# Designing a minibinder against a PIN domain-containing protein

Our target was a PIN domain-containing protein, with this sequence: MATLVDTNVLVDVAVRDPVWLGWSRAALTRAAAEQPLLINPVIYAEFSVRYDDIETVDQLLPQSDFHREGLPWAAAFAAGVAFGRYRRTGGARERVLPDFMIGAHAAIRGYSILTRDPKGYRTYFPMVPLITPETHP

Our starting binder had this sequence: MNSSQYRIDDDGEPVPARGITLDELIAFLVERFGPSLLIDVETPEELRAMALAFAQIYYPDFTEEDLRER

This is the structural model for those sequences.
């Protein structure tokens, strides 16, 4: 069992978000005390947009704190299925494939997701336990 | 393919049977999607999590209540 840490929580801490730093840091601390914290290549890529080199990202996301796991092939396929369904049902085009990859990774491996933005995960991956400001104030 | 492991839905597609066991579900999924579905699975706990999650994602009417635990 482990907790997959969504990009928004990592960014809150890294940029010291004036609204969310307190909650996100506390949530990371509580989750780490219970289960290993994980990130995947999709989360790493989204986080990396802000930085100029790998060494900086690796210092902010040290492997001693955030275990790294590749995306399972079954999760990649399931993400494609869920994304295809989302596009067919006529939803606004505000959601993108990376969110589905993160959700499917957690679903396929039986992980929780720590996130501030639970809405898509609730809709497309309802079997995934979520750690959010509403559920874990 | 064992006929007791699936039923036919309203669109004529084979779907996992209600009351399917975990072993039957895994066999159904591997037959439908191929053995590569198992490539990243290392433990029985991971196998169960993967089979249930994949079935629920791909077959929207499937729920954990359809699985018979014995």
């Amino acid at each position: 069992m482990a907790t997959l840490v969504d990009t928004n929580v990592l960014v809150d801490v890294a940029v010291r978000d004036p609204v969310w730093l307190g909650w996100s840091r506390a949530a990371l601390t509580r989750a780490a005390a219970e289960q290993p914290l994980l990130i995947n290549p999709v989360i790493y890529a989204e986080f990396s947009v802000r930085y100029d080199d790998i060494e900086t990202v690796d210092q902010l996301l040290p492997q001693s704190d955030f275990h790294r796991e590749g995306l399972p092939w079954a999760a990649a396929f399931a993400a494609g299925v869920a994304f295809g369904r989302y596009r067919r049902t006529g939803g606004a085009r505000e959601r993108v494939l990376p969110d589905f990859m993160i959700g499917a990774h957690a679903a396929i491996r039986g992980y929780s997701i720590l996130t501030r933005d639970p809405k898509g995960y609730r809709t497309y991956f309802p079997m995934v336990p979520l750690i959010t400001p509403e559920t874990h104030p | 393919m064992n006929s007791s492991q699936y039923r036919i839905d309203d669109d004529g597609e084979p779907v996992p049977a209600r009351g399917i066991t975990l072993d039957e579900l895994i066999a159904f999924l591997v037959e439908r999607f191929g053995p590569s579905l198992l490539i990243d699975v290392e433990t029985p706990e991971e196998l169960r999590a993967m089979a249930l999650a994949f079935a629920q994602i791909y077959y929207p009417d499937f729920t954990e209540e359809d699985l018979r635990e014995r």

Every structure and effect that follows was predicted by computation, and none was measured in an experiment.

## Helix 3 and the neighbouring loop

Let's begin on binder helix 3, where the mutation A53->Y was predicted to be unfavorable for binding. The alanine had rested against target A107 and I108, but with tyrosine the binder could no longer be placed reliably. A large aromatic ring probably needed more room than this spot offered. The starting design remained the parent, meaning the best design so far, on which the next candidate was built.

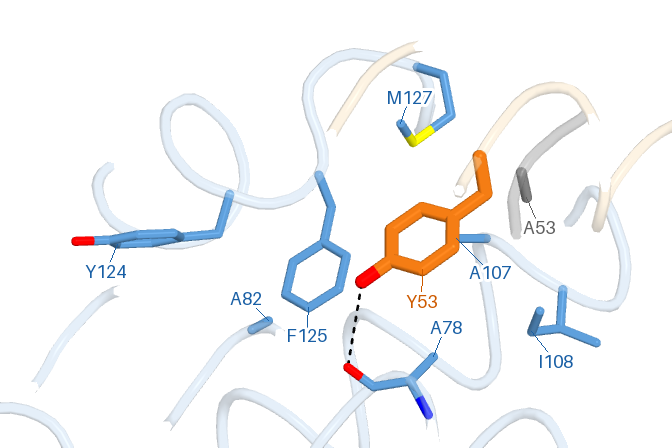
Binder mutation A53->Y, with the old side chain in gray, the new one in orange, and target residues including A107, I108 and F125 in blue. Dashes in these pictures mark polar contacts in a single prediction; a bond that most other predictions lack is treated as absent in the text.

The next candidate, D40->S, was classed in the predictions as affinity-reducing. This loop aspartate had leaned on target P72 and made a hydrogen bond to the backbone of target W73. With serine, the binder's placement became uncertain. Serine can form hydrogen bonds too, but it may have lacked the reach or the charge for this one.

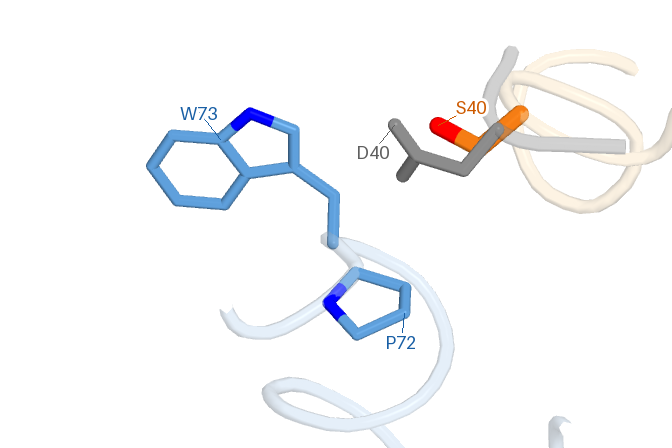
Binder mutation D40->S beside target P72 and W73.

Predicted affinity for the A49->M candidate stayed about the same. On helix 3, the alanine had only grazed the target stretch from A107 to G110, while methionine settled against G110. There was apparently space for a longer side chain but little to gain from it, so the parent was kept.

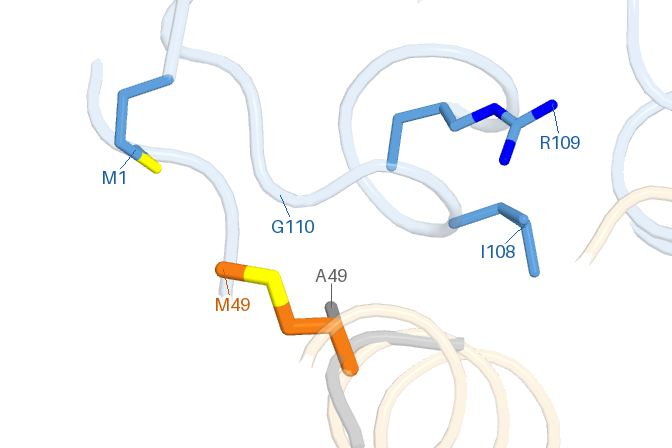
Binder mutation A49->M with target M1, I108, R109 and G110.

Putting A53->I on the binder brought predicted binding down relative to the parent. Where alanine had fitted against target A107 and I108, isoleucine left no dependable picture of the complex. An aromatic ring and a branched aliphatic group had now both fared worse here, which suggested that size was the trouble.

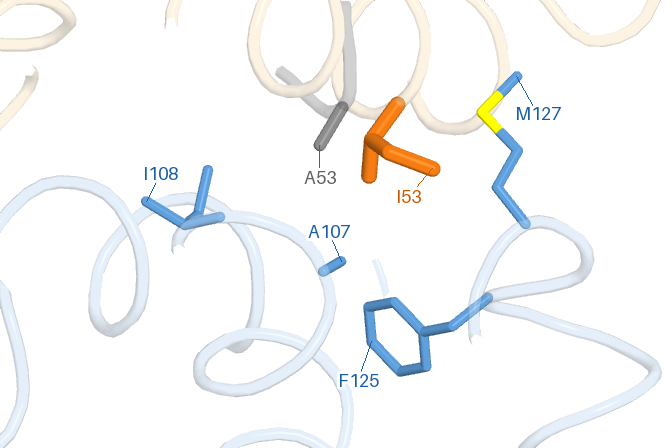
Binder mutation A53->I among target A107, I108, F125 and M127.

With D40->V, the binder was expected to bind less tightly. Its position on the target was again uncertain, so we can only reason from the old contacts. Valine might lie against target P72, but its hydrocarbon side chain cannot replace aspartate's hydrogen bond to the target backbone at W73.

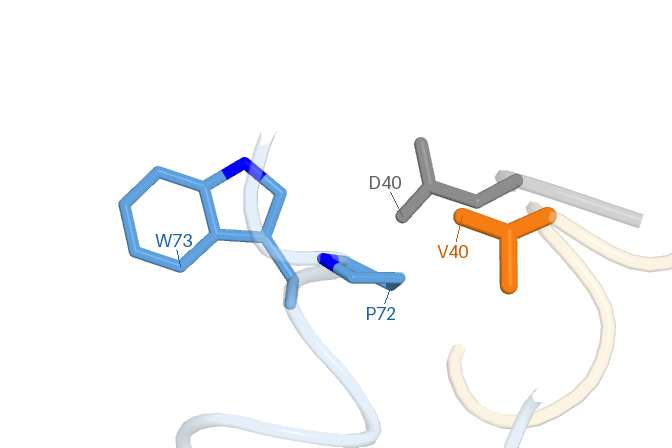
Binder mutation D40->V next to target P72 and W73.

E46->D, on helix 3, was predicted to be roughly neutral for binding. Glutamate had formed a salt bridge with target R109, and aspartate kept it despite being one carbon shorter. The long, flexible arginine could presumably reach either acid. The starting design was still the parent.

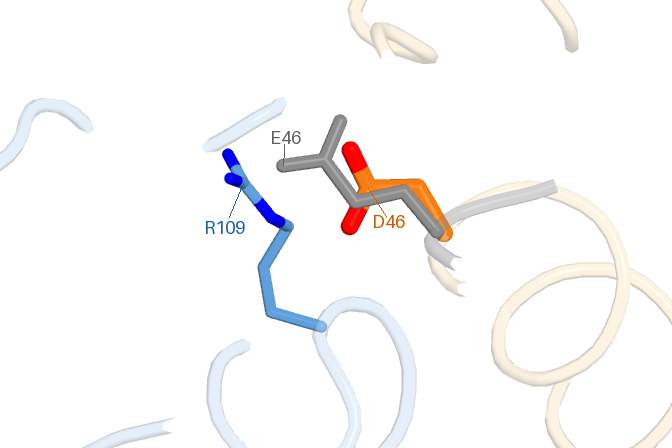
Binder mutation E46->D with target R109.

## The target's F77 patch and the binder loop

The Y58->M candidate was computed to be affinity-enhancing, and it became the parent. Near the end of helix 3, tyrosine had lain against target F77 and V81. Methionine kept both and also reached target A78, while binder F54 gained a contact with target A74. A flexible, nonpolar chain probably followed this hydrophobic surface better than a rigid ring did.

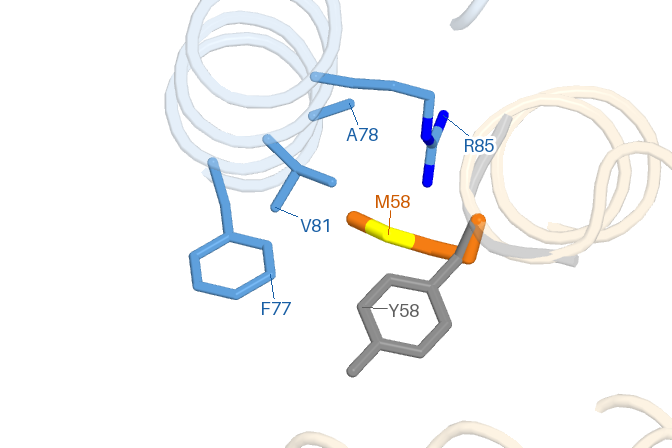
Binder mutation Y58->M with target F77, A78, V81 and R85.

Predicted affinity for the D40->L candidate, built on that new parent, fell sharply. No trustworthy arrangement emerged to replace aspartate's contacts with target P72 and W73. Leucine branches much as aspartate does but has no carboxylate, so a similar shape seemed insufficient without the polar chemistry. The aspartate stayed.

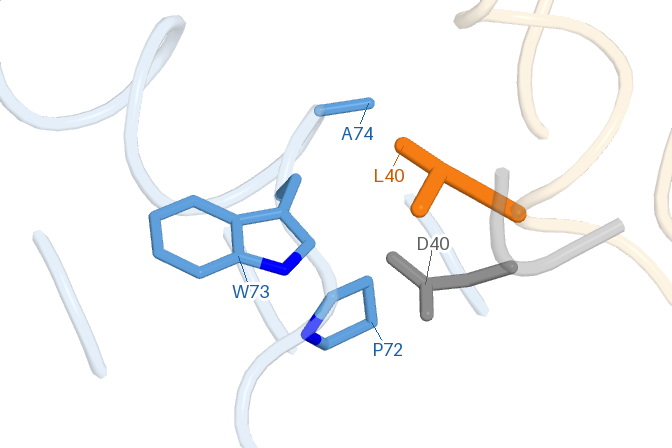
Binder mutation D40->L, laid onto the parent's pose, with target P72, W73 and A74.

E42->R, in the same binder loop, moved predicted binding up from the parent and was carried forward. The glutamate had made no consistent contact with the target, and the arginine ended up near target R109, another positive charge. We would ordinarily expect repulsion from that pairing, so the contacts did not explain the gain.

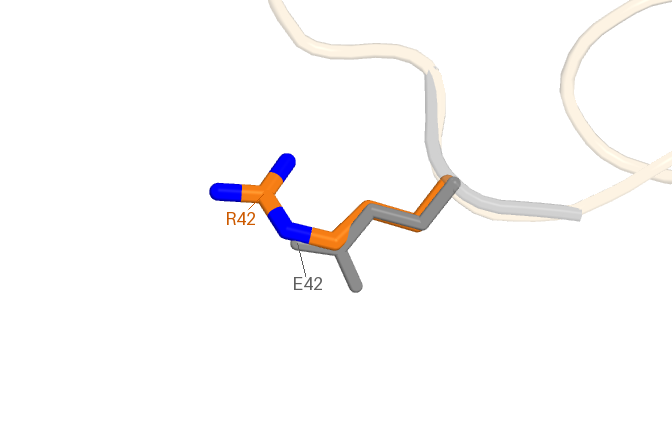
Binder mutation E42->R, with no target residue close enough to be drawn.

With F33->H, on helix 1, the binder was expected to hold the target less tightly. Phenylalanine had sat against target F77, whereas histidine found no lasting partner, and binder M58 also lost its contact with target A78. The smaller, more polar ring was probably a poor match for this greasy patch, and the parent was unchanged.

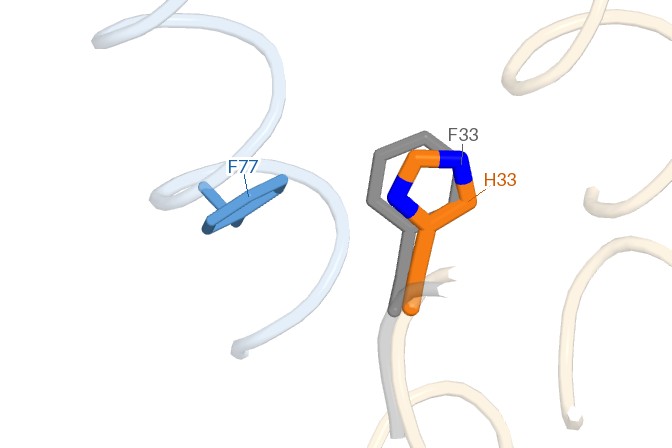
Binder mutation F33->H with target F77.

## The target surfaces around A107 and A74

Back on helix 3, A53->G was predicted to be favorable for binding, and it joined M58 and R42 in the parent. Glycine only brushed target A107 and I108, where alanine had made firm contact, but its neighbours gained. Binder A49 now met target R109, binder I57 reached target A104, and the backbone of binder M58 formed a hydrogen bond with target R85.

Glycine usually costs a helix some stability. Here, removing a methyl group may have let the helix settle closer to the target, a reading that also fitted the losses with tyrosine and isoleucine.

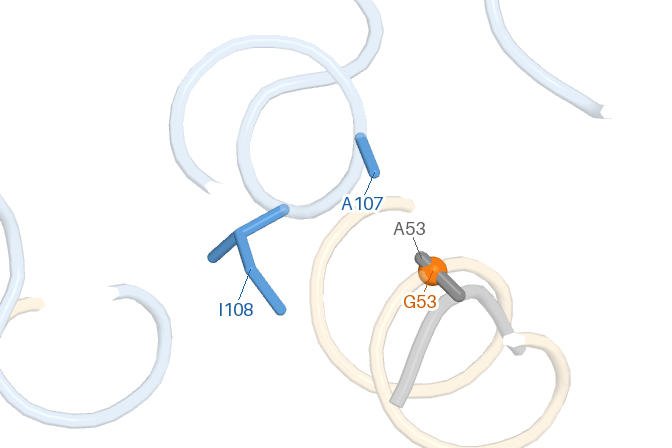
Binder mutation A53->G opposite target A107 and I108.

The predictions classed L37->K, on helix 2, as strongly affinity-reducing. In the parent, leucine nestled against target A74, which lysine scarcely reached. Binder D40 also lost both its contact with target P72 and its hydrogen bond to target W73, and binder R42 was no longer near target R109. A charge at this nonpolar contact may have unsettled the adjoining loop.

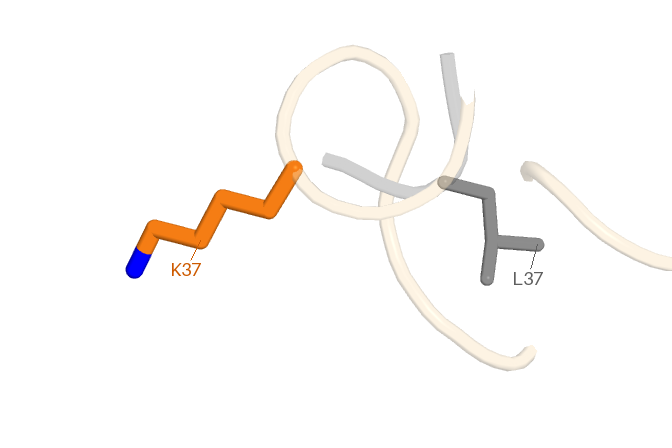
Binder mutation L37->K, with the parent laid onto the new pose and no target residue near enough to be drawn.

## Contacts with target F77, A74 and R109

Predicted affinity for the F33->Y candidate was essentially unchanged, and the parent kept its phenylalanine. Tyrosine lay against target F77 as phenylalanine had. Taken together with histidine, this suggested that the position preferred a six-membered aromatic ring and was indifferent to an added hydroxyl.

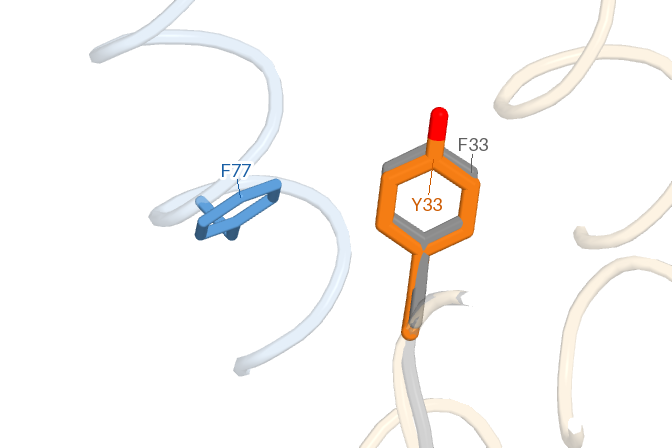
Binder mutation F33->Y beside target F77.

M58->E on the binder lowered predicted binding compared with the parent. Methionine had covered target F77, A78 and V81, with its backbone hydrogen-bonded to target R85. Glutamate made only glancing contact with F77, V81 and R85. You might have expected a salt bridge to that arginine, but none appeared, and a carboxylate was probably ill suited to the hydrophobic surface.

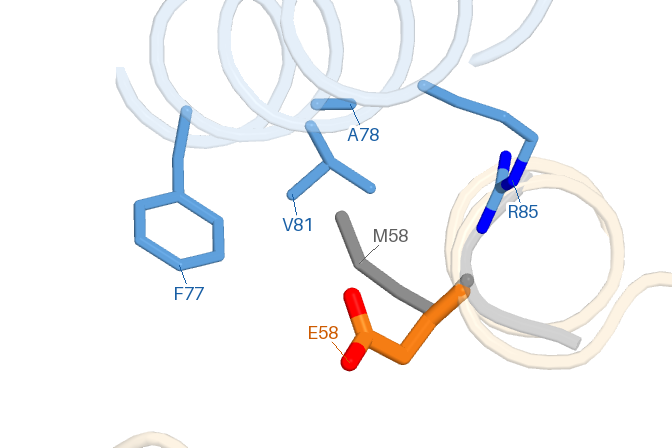
Binder mutation M58->E with target F77, A78, V81 and R85.

With L37->F, the binder was expected to bind far less tightly. The ring hardly met target A74, leucine's old partner, and binder A49 lost its contact with target R109. Meanwhile, binder R42 gained a salt bridge to target E69, a contact with target R109 and a hydrogen bond to target Y111, yet these did not compensate. Since lysine and phenylalanine both fared badly, leucine's particular size and shape probably mattered along with its nonpolar character.

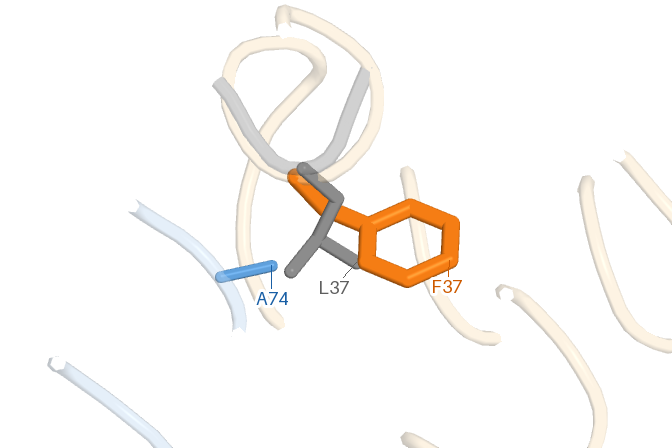
Binder mutation L37->F with target A74.

E46->D, now tried on the parent carrying R42, G53 and M58, again came out about neutral for predicted binding. Either acid formed the salt bridge to target R109, so the tolerance held in this setting too. The glutamate was retained.

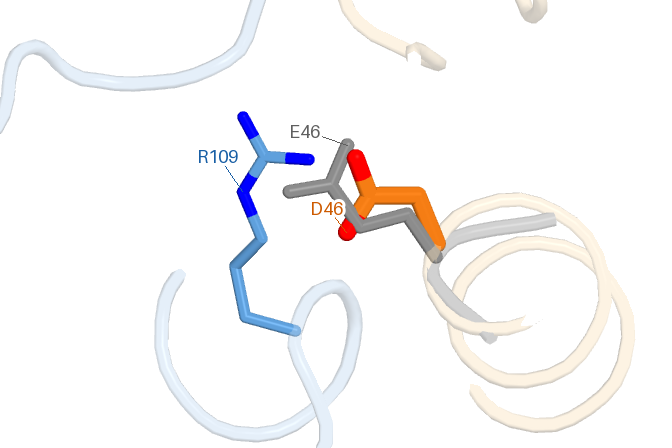
Binder mutation E46->D in the later parent, with target R109.

## The interface as a whole

The best design combined E42->R/A53->G/Y58->M, and its predicted binding was far better than that of the starting design.

Its sequence was: MNSSQYRIDDDGEPVPARGITLDELIAFLVERFGPSLLIDVRTPEELRAMALGFAQIMYPDFTEEDLRER

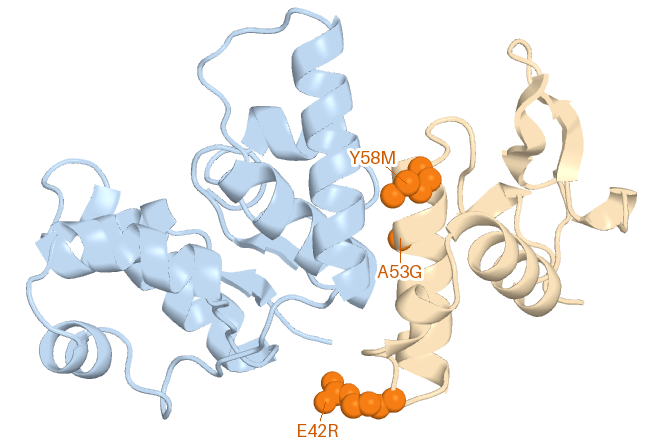
The whole final complex, with the target in pale blue, the binder in pale orange, and the side chains that differ from the start as orange spheres.

So what did this target want from a binder? The predictions favored a largely nonpolar helix 3 lying against the target's helices. Binder M50 met target I108 through both packing and a backbone hydrogen bond. Binder F54 covered target A74, F77, A78 and I108, and binder I57 touched target A78, A104, A107 and F125. From helix 2, binder I39 rested on target W73. None of these binder positions was varied, so their ideal side chains remained unknown.

Among the positions that were varied, the predictions favored glycine at 53, flexible and nonpolar methionine at 58, phenylalanine or tyrosine at 33, and leucine at 37. They favored aspartate at 40, with its hydrogen bond to the target backbone, and accepted either acid at 46, opposite target R109. Position 49 tolerated alanine or methionine, and arginine was preferred to glutamate at 42 for no evident structural reason.

The same predictions argued against adding bulk at 53, placing a negative charge at 58 or histidine at 33, exchanging the leucine at 37 for a charged or aromatic residue, and giving up the carboxylate at 40.